Q: The target is a protein from Nocardia terpenica with a resolvase/invertase-type recombinase catalytic domain, and the binder is a nanobody.

Target sequence: MKGKAIGYLNRELCTSGAQQDAQEHQMLEVAGQKAVDLVKIFAPSSCAMKIIDDPIRRLKIVAERRGATTVIVPSRRHLDRREAEVTQHYTLIEAAPDGGGGPVMWPIGSSIADFHRRPCAEIVT

Starting nanobody: QVQLQESGGGLVQAGSSLRLACAATGSISNFYVMGWYRQAPGKQRGMVAIIPRSGRTTYADSVKGRFTISRDNAKNTVYLQMNSLKPEDTATYYCHARSRDYNIGPDEADIYWGQGTQVTVSS

Predicted starting complex, target first:
């Protein structure tokens, strides 16, 4: 096991409970593939998103509380262009990047420029 | 603390059936998803079947039509009926559950794994 991960999913982007279930499943599968221990999923609802002052700060608190070093999301759009705030301290994994392809891993230290060079998910084989 | 306890594994011949059970022990948790994963030697742990508290079950393609997942919500128990077993089904089978943490809020879900039960299918 390569350490602990927190899953993050912005439920505003889910059109149904079935889509949320599928995205949580994808995160669990990629955690197994990367040998990280996915210990908790933080999935704020649309109502919670209106109340939470800073959901990325909240995500970091959740991750610190569980000793996680990795964050897994369905795709980076769930982070609302705040990917670099996550990669400042965490490895970031996209389980199912937009535009298809397999999982994408962003190491700690990935920058805003790195994310802009790949504005859509690319197929990684 | 919540612990998942698997039972029902064993050594069987190809074509046989087995039924796995997994019960939560310890403090009561409300599991919105339960399921089974498996890991064969030299392979990654993969999903076999998952069953939400409400909604549709999901199966790995390799087990569709042969395996059936079910759950008893009152007992916090999930079952896997495995029919027409093949040697490639040989693996350690892990119980899986997800619960909401009502002390922190409904937006956070904890993930639990059992210790695993061995299923060996000889030809």
């Amino acid at each position: 096991m390569k350490g602990k991960a927190i899953g993050y999913l912005n439920r505003e982007l889910c059109t149904s409970g079935a889509q949320q279930d599928a995205q949580e499943h994808q995160m669990l599968e990629v955690a197994g593939q990367k040998a990280v221990d996915l210990v908790k999923i933080f999935a704020p609802s649309s109502c919670a998103m209106k109340i939470i002052d800073d959901p990325i700060r909240r995500l970091k608190i959740v991750a610190e509380r569980r000793g996680a070093t990795t964050v897994i999301v369905p795709s980076r759009r769930h982070l609302d262009r705040r990917e670099a705030e996550v990669t400042q301290h965490y490895t970031l994994i996209e389980a199912a990047p937009d535009g298809g392809g397999g999982p994408v891993m962003w190491p700690i230290g990935s920058s805003i420029a790195d994310f802009h060079r790949r504005p859509c998910a690319e197929i990684v084989t | 603390q919540v612990q998942l306890q698997e039972s029902g594994g064993g050594l069987v011949q190809a074509g046989s059936s087995l039924r796995l059970a997994c019960a939560a022990t310890g403090s009561i948790s409300n599991f919105y998803v339960m399921g089974w994963y498996r890991q064969a030697p030299g392979k990654q742990r993969g999903m076999v079947a998952i069953i939400p508290r409400s909604g549709r079950t999901t199966y790995a393609d390799s087990v569709k039509g042969r395996f059936t997942i079910s759950r008893d919500n009152a007992k916090n128990t999930v079952y896997l009926q495995m029919n027409s077993l093949k040697p490639e089904d040989t693996a350690t089978y892990y119980c899986h559950a997800r619960s909401r943490d009502y002390n922190i809020g409904p937006d956070e879900a904890d993930i639990y794994w059992g210790q695993g039960t061995q299923v060996t299918v000889s030809s």

Where is the site?

A: It spans a helical face carrying target D21, E24, H25 and L28, the strand from K40 to P44, and neighbours including R11, I52 and R66. Numbering runs sequentially along each chain, without an antibody scheme. All structures and outcomes here are computed, not measured.

Q: The starting design is our template, the best so far. What happens with Y to H at position 32, P to Y at 52 and T to N at 58?

A: Predicted affinity is about unchanged, so the template stays. Binder Y52 gains a hydrogen bond to target D21, while H32 and N58 make no lasting contact. The binder's D107 loses its bond to the target's S45 backbone, which may offset the gain.

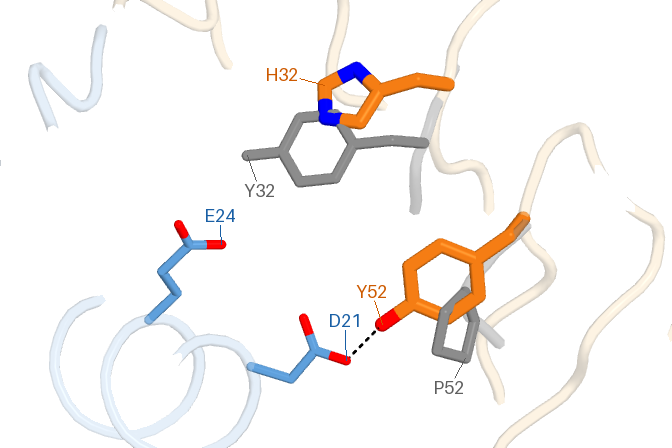
Replacements P to Y at 52 and Y to H at 32 near target D21 and E24, with old side chains gray, new ones orange and target residues blue. Dashes in these pictures mark polar contacts in a single prediction; the description keeps to bonds found in a majority of the models.

Q: What about R to M at position 98, P to Y at 106 and D to S at 107, all in CDR3?

A: Predicted affinity increases greatly, and this variant becomes the template. Where proline had no steady contact, Y106 rests against target F42, P44 and I52 and hydrogen-bonds to R58, plausibly suiting a greasy patch with a polar rim. S107 gives up aspartate's salt bridge to target R11, but bonds to Q20 and keeps the backbone pairing with A43. M98 loses arginine's bridge to target E24, and in the shifted pose binder R100 bridges both D21 and E24. No single replacement can be credited.

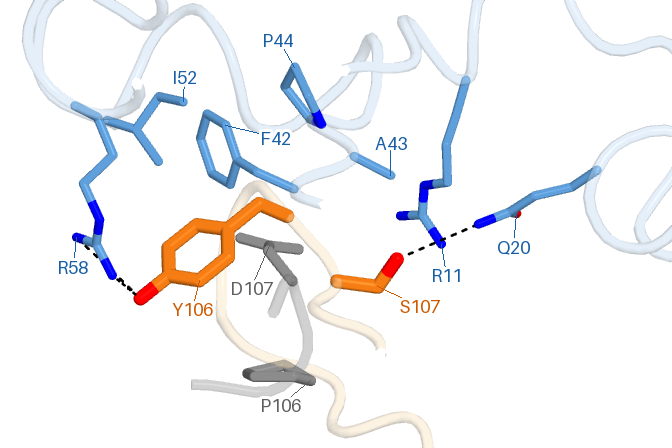
Replacements D to S at 107 and P to Y at 106, with target R11, Q20, F42, P44 and R58.

Q: And Y to Q at position 106 alone?

A: The variant is less likely to bind, by the model, and is dropped. Glutamine leaves the target's F42, P44 and I52 patch and merely grazes R11. This isolated change suggests that the tyrosine's packing matters.

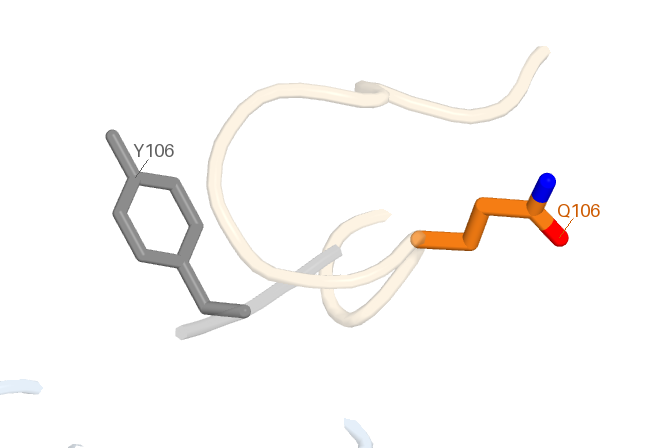
Replacement Y to Q at 106, with the old binder laid onto the new pose and no target residue close enough to draw.

Q: How do G to T at position 105, E to Y at 108 and A to K at 109 fare?

A: Predicted affinity decreases, and the template stands. T105 touches target A48 but loses glycine's backbone bond to S45. Y108 trades a salt bridge with target K40 for packing on K40, F42 and V62. K109 bridges target E24, while binder R100 loses both D21 and E24, so the two positive side chains may compete.

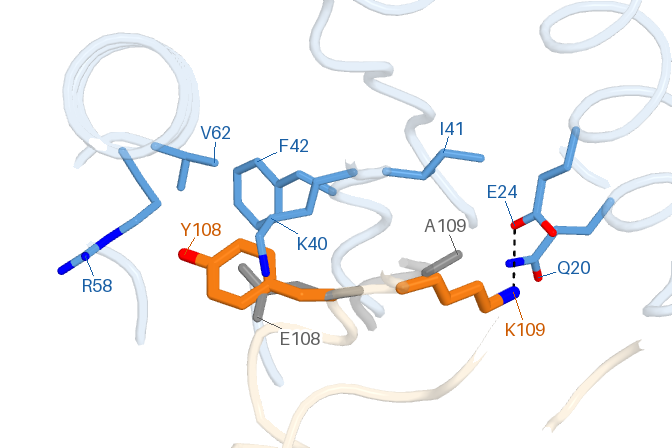
Replacements E to Y at 108 and A to K at 109, with target E24, K40, F42 and V62.

Q: What of Y to T at position 106 with D to S at 110?

A: By the model, binding is less likely, so neither is kept. The smaller T106 still meets target F42 and P44 but no longer reaches I52 or R58. S110 offers a hydrogen bond to target K40 in place of salt bridges to K40 and R66. Either loss could contribute.

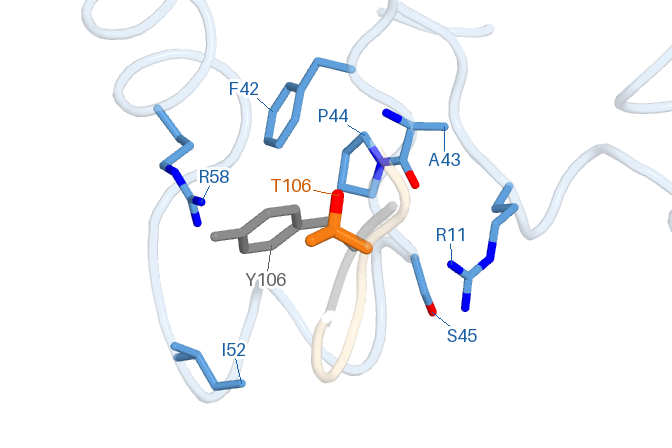
Replacement Y to T at 106, with target F42, P44, I52 and R58.

Q: Suppose we change R to H at position 100, G to Y at 105 and Y to I at 106?

A: Predicted affinity decreases sharply, and the template is retained. H100, shorter and mostly uncharged, loses the bridges to target D21 and E24. Y105 exchanges the backbone bond to target S45 for contact with I51. I106 keeps only target F42, hinting that being hydrophobic is not enough there.

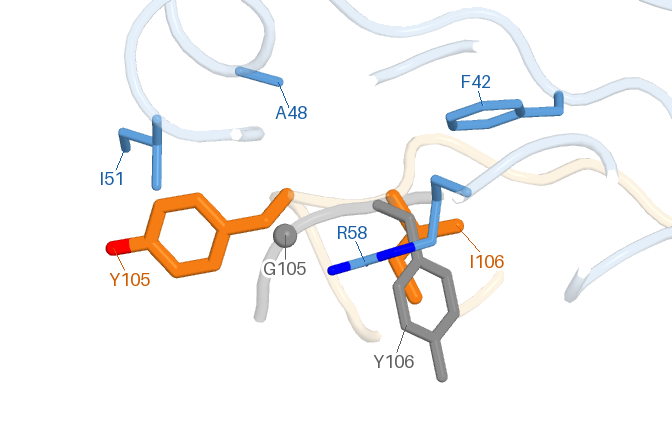
Replacements Y to I at 106 and G to Y at 105, with the old binder laid onto the new pose, near target F42, I51 and R58.

Q: And R to P at position 100, Y to I at 102 and Y to R at 106?

A: This variant is less likely to bind, by the model, and is set aside. The pose shifts, and neither P100 nor I102 holds a contact. R106 takes over the bridges to target D21 and E24, but abandons the F42 patch. Apparently one arginine cannot cover both roles.

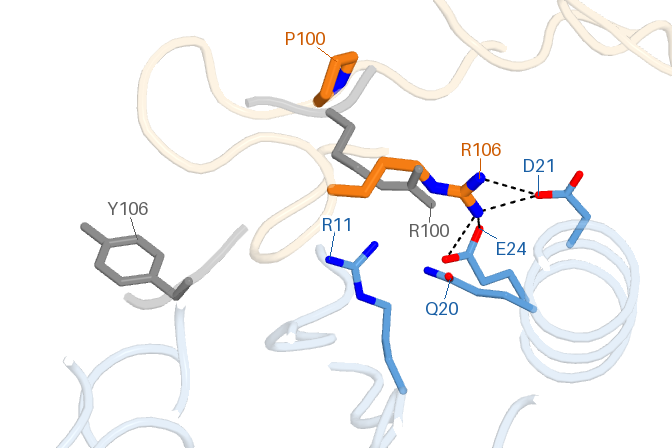
Replacements Y to R at 106 and R to P at 100, with the old binder laid onto the new pose, near target D21 and E24.

Q: What does A to P at position 109 do?

A: Predicted affinity decreases steeply, and the template stays. The model cannot place this variant reliably, so its contacts are unknown. Binder A109 pairs backbone to backbone with target I41, and proline, lacking an amide hydrogen, probably disrupts that pairing.

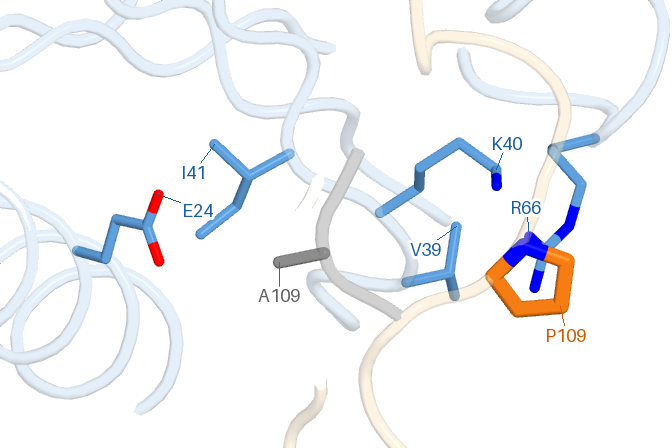
Replacement A to P at 109, laid onto the earlier design's pose, near target E24, K40 and I41.

Q: How about S to Q at position 107, E to Y at 108 and D to H at 110?

A: Predicted affinity holds roughly level, and nothing is carried forward. Q107 keeps serine's bonds to target Q20 and A43 and adds packing on R11. Y108 lies against target K40, F42 and V62, while H110 only brushes K40. The new packing may balance the salt bridges lost at 108 and 110.

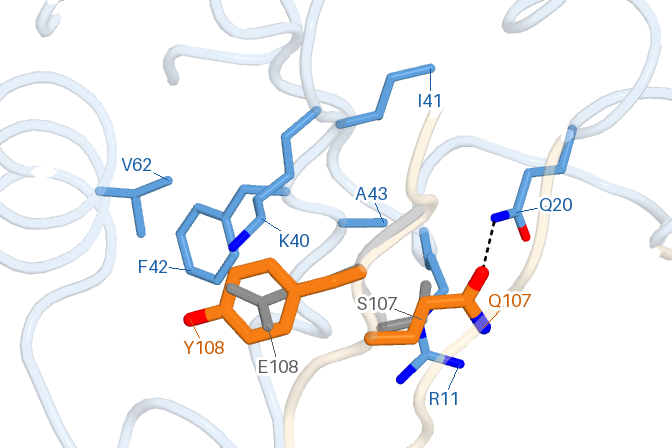
Replacements S to Q at 107 and E to Y at 108, with target R11, Q20, K40 and F42.

Q: And A to S at position 109?

A: Predicted affinity increases, making this the template. Serine preserves the backbone pairing with target I41 and adds a hydrogen bond to E24. Its small hydroxyl seems to reach that acid without displacing binder R100. Binder Y37 also gains a bond to target E29.

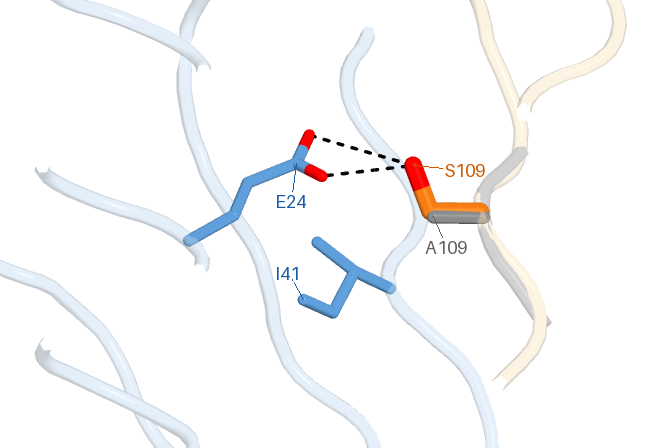
Replacement A to S at 109, with target E24 and I41.

Q: What follows from Y to G at position 102, I to Y at 104 and G to Q at 105?

A: The variant is about as likely to bind, by the model, so the template remains. G102 gives up only a glancing touch on target R11. Y104 moves from target I52 to A48 and forms a backbone hydrogen bond with R11. Q105 keeps the bond to target S45 and covers A48 and I52. This stretch appears tolerant, though the added contacts bring no net gain.

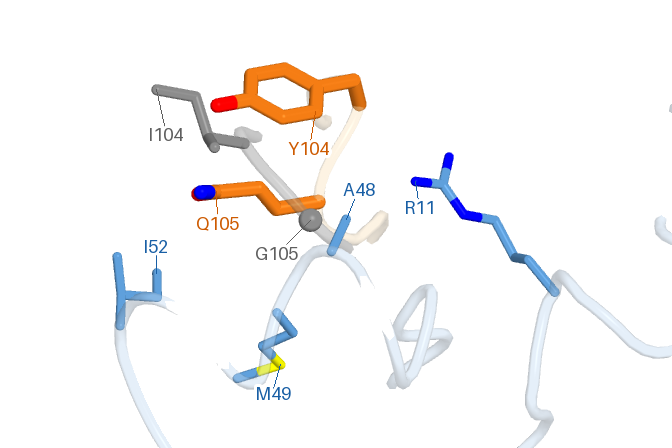
Replacements G to Q at 105 and I to Y at 104, with target R11, A48 and I52.

Q: What about Y to E at position 32, I to P at 50 and R to Q at 100?

A: By the model, binding is far less likely, and all are discarded. In the template, binder Y32 and R100 engage target D21 and E24, and I50 leans on H25. None of their successors holds a contact. Adding negative charge and removing positive charge beside these acids is probably unfavourable, and proline may distort the binder's strand.

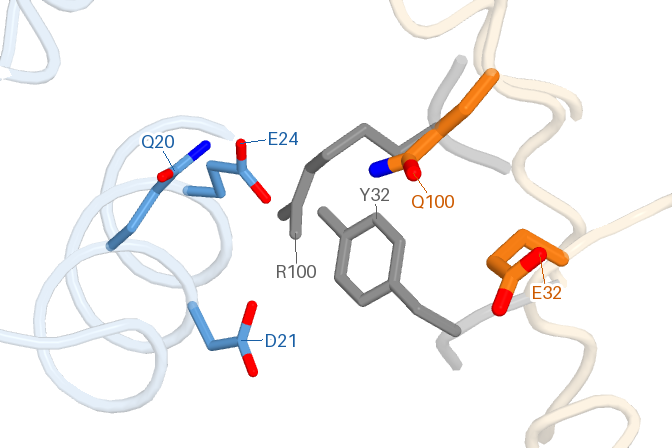
Replacements R to Q at 100 and Y to E at 32, with target Q20, D21 and E24.

Q: And D to Q at position 110 by itself?

A: Predicted affinity barely moves, and the template keeps aspartate. Salt bridges to target K40 and R66 fade to light contact, so they seem dispensable, perhaps because water competes for these charges.

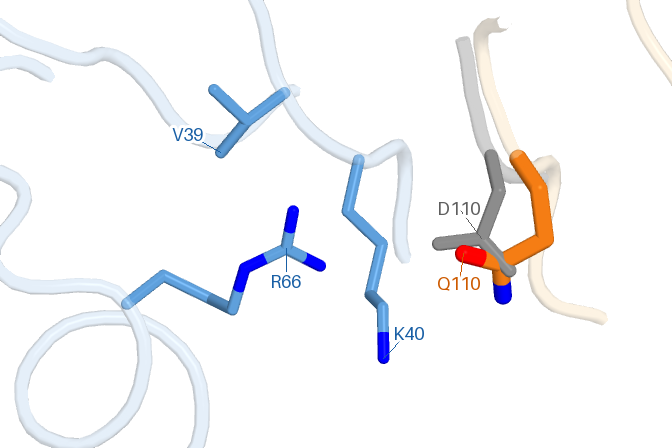
Replacement D to Q at 110, with target V39, K40 and R66.

Q: What happens with F to I at position 31 and E to I at 108?

A: Predicted affinity increases, and this becomes the template. I108 swaps the salt bridge with target K40 for packing against F42 and K40, whose long carbon stem can suit a hydrophobic neighbour. Position 31 has no steady contact before or after, so 108 is the likelier cause, though it is not isolated.

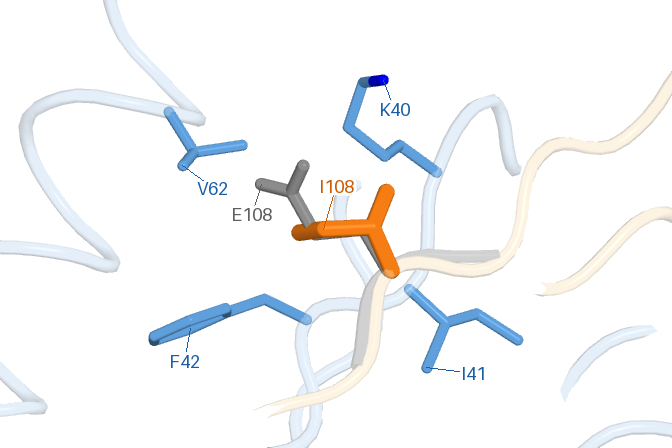
Replacement E to I at 108, with target K40, I41, F42 and V62.

Q: And G to Y at position 105, I to V at 108 and I to R at 111?

A: Predicted affinity decreases greatly, leaving the template in place. Y105 keeps the bond to target S45 and adds packing on A48, M49 and I52, but the shorter V108 loses F42. R111 bridges target D37, vacating isoleucine's place against L28 and L38 through I41. The lost hydrophobic packing may outweigh the gains.

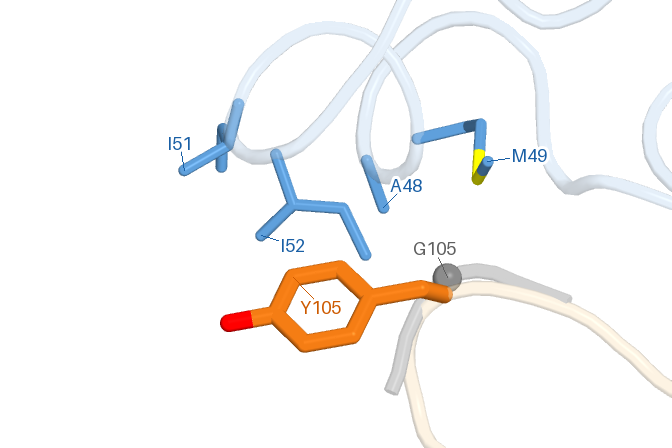
Replacement G to Y at 105, with target A48, M49, I51 and I52.

Q: Which design is best overall?

A: The current template, with I31, M98, Y106, S107, I108 and S109. Its modelled interface is confident, and its predicted affinity is far above the start's.

Final sequence: QVQLQESGGGLVQAGSSLRLACAATGSISNIYVMGWYRQAPGKQRGMVAIIPRSGRTTYADSVKGRFTISRDNAKNTVYLQMNSLKPEDTATYYCHAMSRDYNIGYSISDIYWGQGTQVTVSS

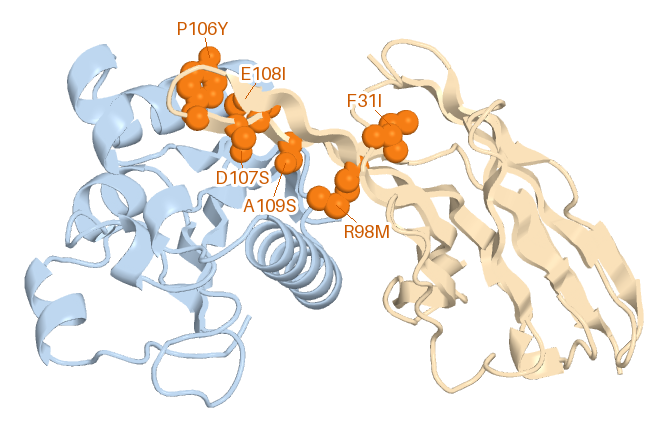
The whole final complex, with the target pale blue, the binder pale orange and side chains differing from the start as orange spheres.

Q: So what does this target want from a binder?

A: The predictions favor a CDR3 running along the target's strand, with binder positions 105, 107 and 109 pairing backbones with target S45, A43 and I41. They favor tyrosine at binder 106 over target F42 and P44, and isoleucines at 108 and 111 against F42 and L28, respectively. The target's acidic D21 and E24 suit binder R100 and Y32, with a small hydroxyl at 109 also reaching E24. Negative charge at 108 and 110 looks optional. The predictions argue against proline at 109 and, less certainly because other replacements come along, against losing R100 or putting a charge at 111. Every alternative to Y106 in these variants accompanies lower predicted affinity.